# Designing a minibinder against CheD, swap by swap

CheD is a bacterial enzyme that deamidates glutamines on chemotaxis receptors. The site here is made largely of loops, bordered by helices and strands, and the binder is a helical protein of 70 residues.

Target: MSISPDLTNLHDVCAEQPKTLHVHIGEVKIAKRHEHLKAILGSCVGIGLIWRQEKKCGLAHCLLPSNPERSFEIGGRFVDQAIRSLFALMKIKKSDIGDVHAIVAGGGNMTSFLTSRTRPLIGEANFQAAVSGLKQVGMKIVHADGGGELGRQITVDAQRFTYDVQLISRLPTQKKDSR

Starting binder: DFLKELREALSEEENEILYEFIKEPYMQFVVMGGMSEEEFKERLKEYVKELAESPGKKDAAKKLKEMLSR

The predicted pose of the binder on its target:
């Protein structure tokens, strides 16, 4: 009697745990292989760049759309500053732009308890500044995920050169009429 | 020192998202935008009332209420 059920088709054990670098408000970080860059985004905007050919990924976490004083310091507090900083830190030249993919996420209306809904919102301004700034330099935006009243988590995976954007609720949904 | 008190009130890992979603508007409106800290705290109290109605957020809402009562 020969019983040979193949029960060796077990799930592969994950052999590699990626290191997560959290990109906080105003920061710009560059990942190397085996790293993930993550940011939690309400009305801030996240700008992720993936440059597969040079094995570089970056993520910026921006607070406001533009610096009125046009600072030249490396940083992510302002969208215009963050785009320049990503280029500088990743060493992206004009001839490289066609090889780099951008992800823009965030800019939700997280400030309704502070502002009127009949005026432009900081989140919308951040999101539009990021999209416009990247288009102005000729960067390909492969994903843009903004607006609404939800937060977001962006992950840039420098091991696989992929990204993920997940919506996050800031408050539970209250049912208005549950008849 | 609002941000320090906020971090202390929301120090647990499960509250990191909520911490970030309060810190962002504080930096945008108070630090950069000129809103008084007192007005921000009054507005935040109303948000905390909504938060307290969430089953998963009652502990965080309690900690925020205590912080805002000082």
């Amino acid at each position: 009697m020969s019983i040979s059920p193949d029960l060796t088709n077990l799930h592969d054990v994950c052999a590699e745990q990626p290191k997560t670098l959290h990109v906080h408000i105003g920061e710009v970080k560059i990942a190397k292989r085996h790293e993930h860059l993550k940011a939690i985004l309400g009305s801030c905007v996240g700008i992720g760049l993936i440059w597969r050919q040079e094995k570089k990924c970056g993520l910026a976490h921006c607070l406001l759309p533009s610096n009125p004083e046009r600072s030249f310091e490396i940083g992510g507090r302002f969208v215009d500053q963050a785009i320049r900083s990503l280029f500088a830190l990743m060493k992206i030249k004009k001839s490289d732009i066609g090889d780099v993919h951008a992800i823009v996420a965030g800019g939700g209306n997280m400030t309704s308890f502070l502002t009127s809904r009949t005026r432009p919102l900081i989140g919308e301004a951040n999101f539009q500044a990021a999209v416009s700034g990247l288009k102005q330099v000729g960067m390909k935006i492969v994903h843009a995920d903004g607006g609404g009243e939800l937060g977001r988590q962006i992950t840039v995976d420098a091991q696989r050169f992929t990204y993920d954007v997940q919506l996050i609720s800031r408050l539970p949904t209250q049912k208005k009429d549950s008849r | 020192d609002f941000l320090k008190e906020l971090r202390e009130a929301l120090s647990e890992e499960e509250n990191e998202i909520l911490y970030e979603f309060i810190k962002e508007p504080y930096m945008q409106f108070v630090v950069m935008g000129g809103m008084s800290e007192e007005e921000f705290k009054e507005r935040l109290k109303e948000y905390v009332k909504e938060l307290a109605e969430s089953p998963g957020k009652k502990d965080a809402a309690k900690k925020l209420k205590e912080m805002l009562s000082r």

Every structure and outcome below is a computed prediction, with no experiment behind it. Swaps always refer to the binder, and each round is compared with the template, the best design so far.

## Round 1: F21L + M27I + L51F

Binder F21, on helix 2, lies against target I40, L41, G42, M110, G151 and R170. Binder M27 touches target I25 and L63, while binder L51 grazes target R170.

The variant ranks far lower and has no reliable placement. Leucine may underfill the ring's broad seat, though any of the swaps could be responsible.

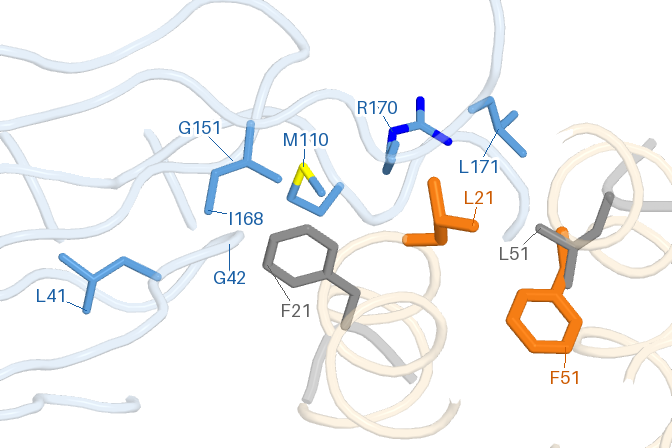
F21L and L51F overlaid on the template's pose near target M110 and R170, with old side chains gray, new ones orange and target residues blue. Only one of the repeated predictions is pictured each time, with dashes for its possible hydrogen bonds; the discussion ignores those that don't recur across predictions.

## Round 2: F21I + P25F + F29S + E53D

Besides F21, this changes binder P25 and F29, which share target T111 and L114, with F29 also reaching target I122. Binder E53 has no regular partner.

The set is predicted to be very harmful, leaving the pose uncertain. Losing the ring at 21 or crowding position 25 could explain it.

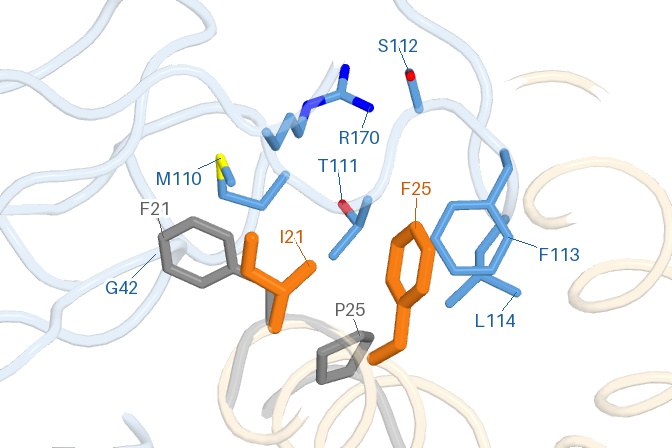
F21I and P25F overlaid on the template's pose near target M110, T111 and L114.

## Round 3: E24L + M32A + M35V + R43I

Binder E24 hydrogen-bonds to the backbone of target G42 and S43. Binder M32 touches target L64 and F78, M35 touches target L114, and R43 lies on target F113 and L114.

The modelled interaction gets much weaker, with no dependable pose. One likely cost is that leucine's side chain cannot hydrogen-bond.

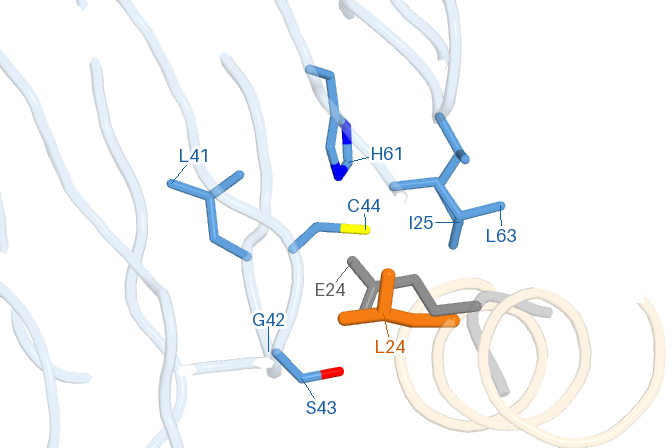
E24L beside target G42, S43 and C44.

## Round 4: F21Y + K57M

Binder F21 occupies its seat by target G42 and M110, while K57, on helix 4, makes no lasting contact.

This pair scores far below the template and finds no convincing placement. Tyrosine's hydroxyl may be hard to accommodate in that seat, although it isn't tested alone.

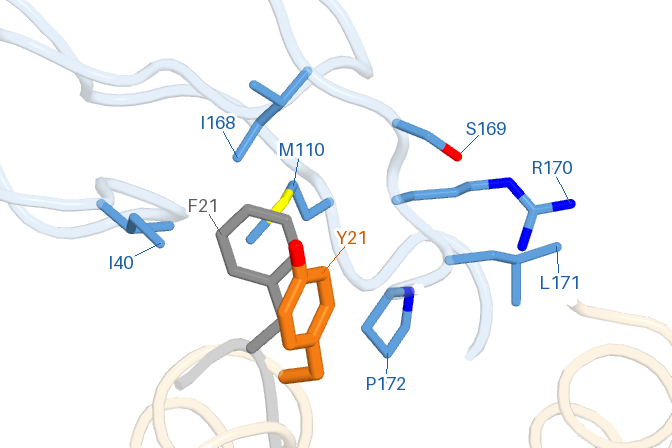
F21Y near target I40, M110 and I168.

## Round 5: E24Q + M32L + F40Y + S54I

Binder E24 bonds to the target's G42–S43 backbone, and binder M32 meets target L64 and F78. Binder F40 rests on target L114, and S54 brushes target P172.

The design ranks much lower, its pose unresolved. Glutamine keeps glutamate's shape but loses the charge, which may matter against backbone NH groups.

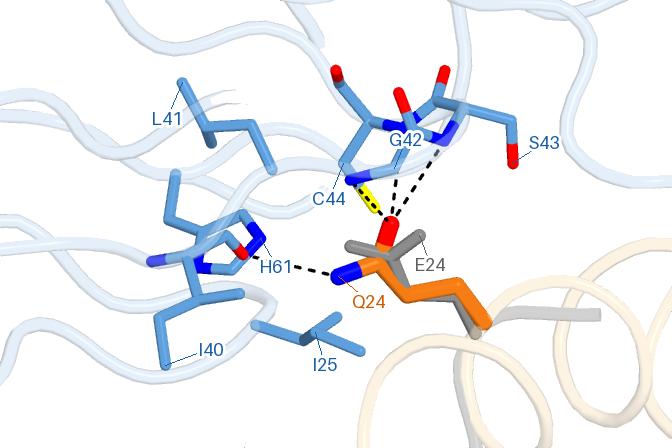
E24Q beside target G42, S43 and C44.

## Round 6: R43M + E50Y

On helix 3, binder R43 covers target F113 and L114, and binder E50 has no stable contact.

The predicted harm is large, and no trustworthy pose emerges. Methionine could plausibly mimic arginine's nonpolar stem, so the contacts don't explain this.

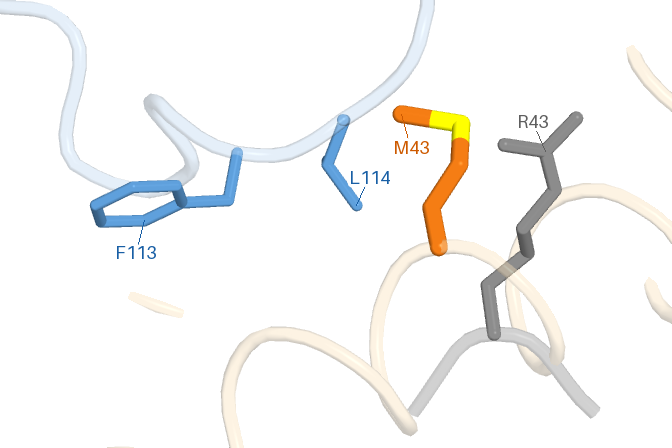
R43M next to target F113 and L114.

## Round 7: P25A + M32E + E50R

Binder P25 sits against target T111 and L114, binder M32 against target L64 and F78, and binder E50 is unengaged.

The variant ranks higher and becomes the template. E32 keeps target L64 and forms a salt bridge with target R77. A25 only skims proline's partners, and R50 grazes target T173. The new charge pair is a plausible contributor, and alanine may also suit the helix better than proline.

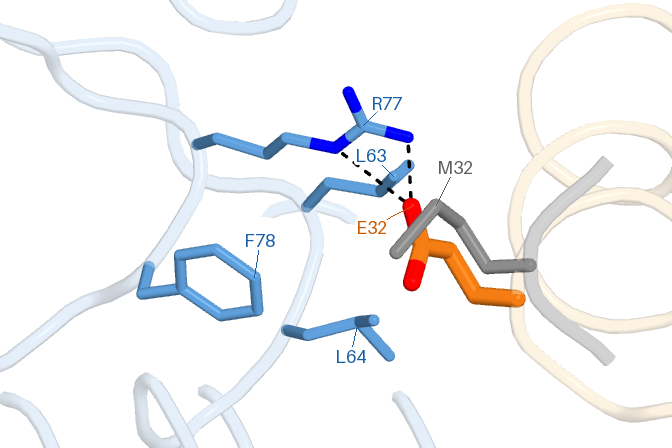
M32E among target L64, R77 and F78.

## Round 8: E24I + Q28I + F29V + L44T

Binder E24 bonds to the target's G42–S43 backbone, and binder Q28 to target S43 and the L63 backbone. Binder F29 touches target T111, L114 and I122, and binder L44 touches target F113.

The result scores far below the template, without a settled pose. Two hydrogen-bonding side chains disappear, and all four replacements are β-branched, which helices tend to dislike.

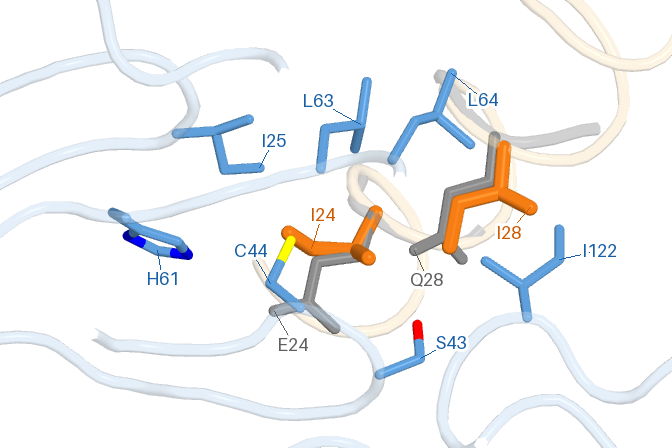
E24I and Q28I overlaid on the template's pose near target S43, C44 and L63.

## Round 9: I17V + Y47F

Binder I17 contacts target I40 and I168, and binder Y47 contacts target F113 and L171.

The modelled interaction gets stronger, so both swaps are kept. V17 retains its partners, and F47 adds target P172 to its own. Dropping the hydroxyl may suit these nonpolar neighbors, though valine could share the credit.

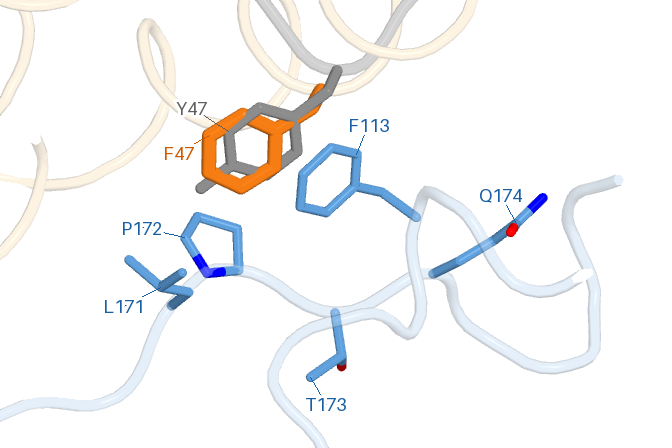
Y47F near target F113, L171 and P172.

## Round 10: E24S + Q28E

Binder E24 and Q28 supply hydrogen bonds to target G42, S43 and L63.

Together the swaps rank far lower, and the placement becomes doubtful. Serine may be too short and lacks the charge, while glutamate cannot donate a hydrogen bond as glutamine does.

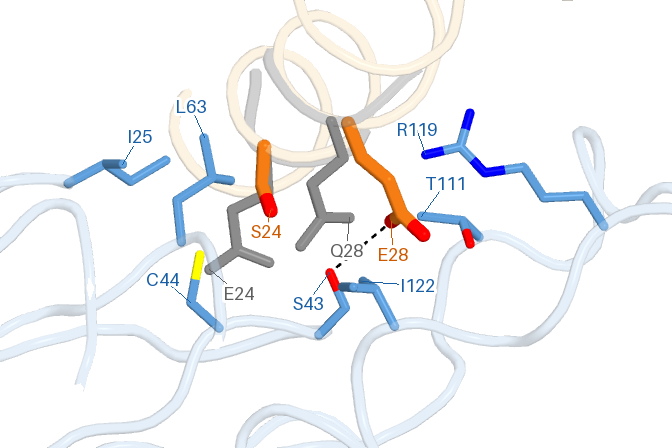
Q28E and E24S near target S43, C44 and L63.

## Round 11: D1S + E24D + F29G + K57M

Binder E24 bonds to the target's G42–S43 backbone, and binder F29 rests on target T111 and L114. Binder D1 and K57 have no steady partners.

This combination is predicted to be helpful and becomes the template. The pose shifts, and D24 now bonds to the backbone of target C44 as well. M57 settles on target R170 and L171, G29 skims target T115, and S1 stays free. Binder F21 gains target G108 and a backbone hydrogen bond to target T111.

The shorter acid may fit the loop better, though no swap is isolated. K57M also appeared in round 4, which casts more suspicion on F21Y there.

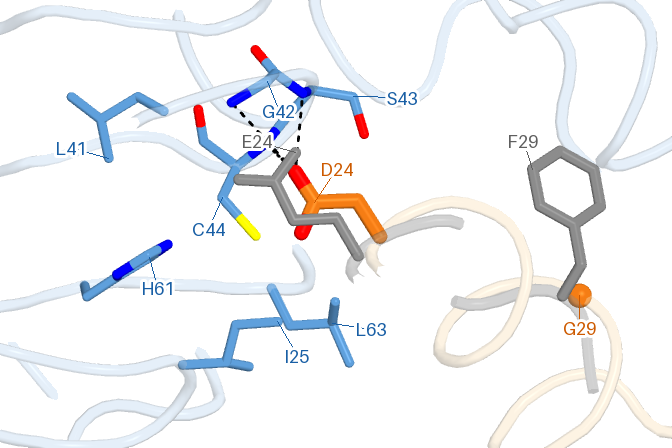
E24D and F29G, with target G42, S43 and C44.

## Round 12: D24V + G33D + P55I

Binder D24 holds the target's G42–C44 backbone. In the binder's loops, G33 grazes target R119 and P55 has no consistent contact.

The modelled interaction weakens sharply, and no reliable pose remains. Removing the carboxylate is the likeliest cause, in line with earlier uncharged replacements at 24.

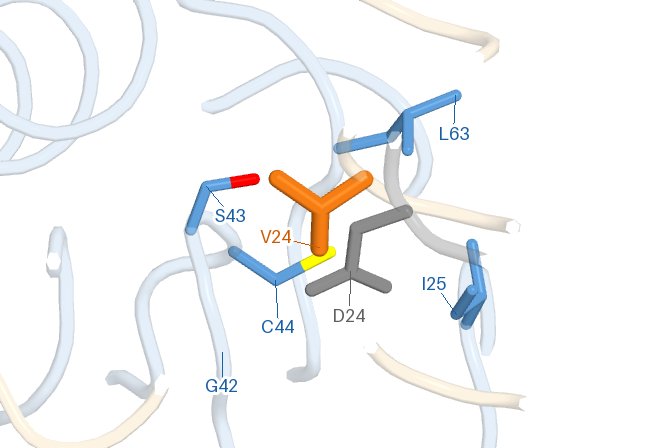
D24V overlaid on the template's pose near target G42, S43 and C44.

## Round 13: L51V + S54P

Binder L51 has no steady target partner, and binder S54 lightly touches target L171 and P172.

The pair scores below the template. V51 brushes target L171, P54 loses contact, and the pose moves. Binder F21 trades target G108, L150 and its T111 bond for target I40 and I168. These swaps may reshape the end of helix 3 and indirectly unseat the ring.

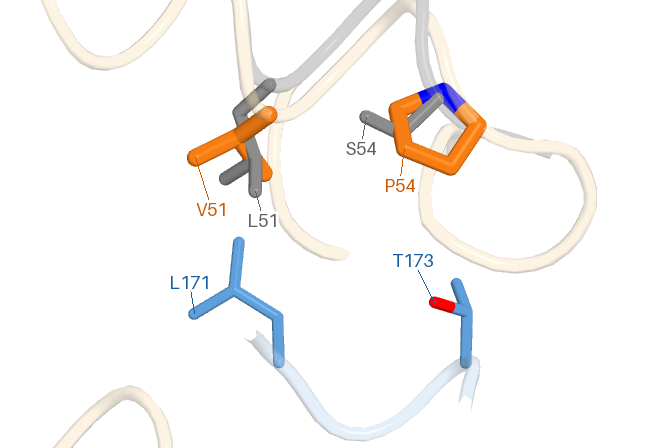
S54P and L51V near target L171 and T173, with the old binder overlaid on the new pose.

## Round 14: N15D + I22L + K23S + F47H

Binder N15 grazes target R170, I22 grazes target T111, and K23 lies on target I25. Binder F47 now rests on target M110 and T111.

The design ranks much lower. In the shifted pose, L22 and S23 lack partners, while D15 and H47 merely brush target R119 and H24, respectively. Binder F21 loses target G42 and G108. Polar histidine may be a poor match for the patch phenylalanine covered.

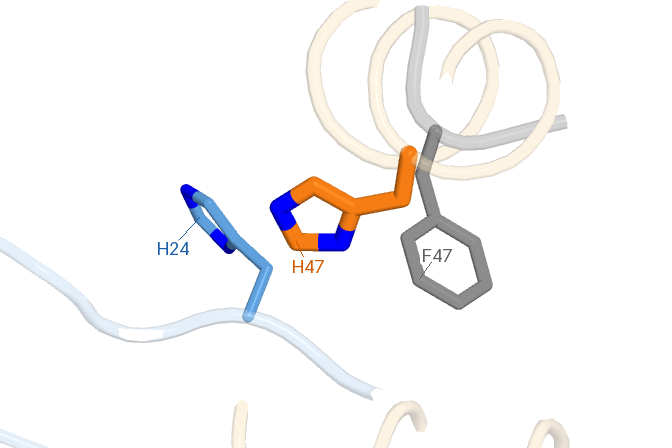
F47H near target H24, with the old binder overlaid on the new pose.

## Round 15: F21L + R43Y + L51G

Binder F21 contacts target G42, G108, M110, T111, L150 and G151. Binder R43 lies on target F113 and L114 and bonds to the F113 backbone, while binder L51 has no steady contact.

The swaps are predicted to be very harmful. The pose shifts, leaving L21 with only target I40. Y43 keeps its neighbors and bonds to target R117 instead, and G51 stays unengaged. The lost ring probably matters, and glycine may loosen helix 3.

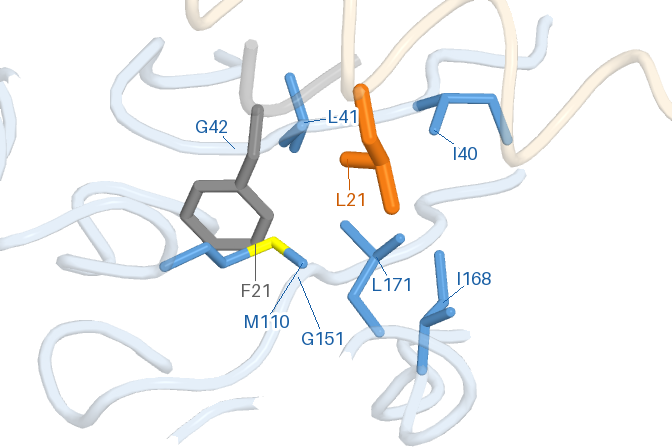
F21L near target I40, G42 and M110.

## What the predictions favor against CheD

The best design comes from round 11. It carries D1S + I17V + E24D + P25A + F29G + M32E + Y47F + E50R + K57M and ranks far above the start, with a confidently modelled interface.

Final binder: SFLKELREALSEEENEVLYEFIKDAYMQGVVEGGMSEEEFKERLKEFVKRLAESPGMKDAAKKLKEMLSR

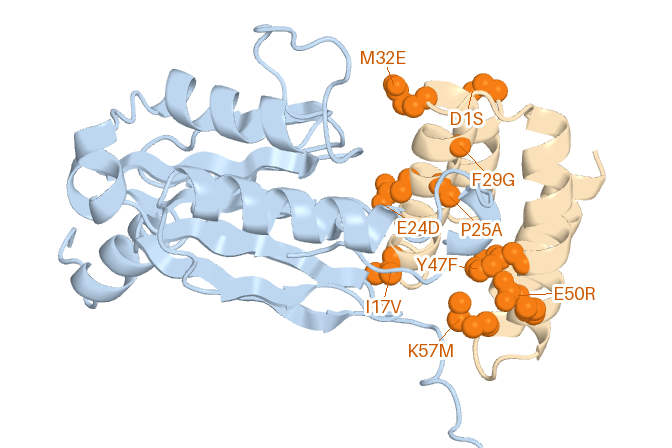
The final complex, with the target pale blue, the binder pale orange and side chains changed from the start as orange spheres.

Helix 2 carries much of the interface. The predictions favor phenylalanine at binder 21, against target G42, G108, M110 and G151, and an acid at 24 for the target's G42–C44 backbone, with aspartate in the best design. They also favor glutamine at 28 for target S43 and L63, and glutamate at 32 opposite target R77. Small side chains work at 25 and 29.

Further along the binder, the preferred pattern is F40, R43 and L44 around target L114, F47 on target M110 and T111, and M57 on target R170 and L171.

Avoid uncharged residues at 24 and histidine at 47, and be wary of replacing binder F21, Q28, R43 or L51, since every variant that does so ranks lower. All swaps come in groups, so each single-position preference remains an inference.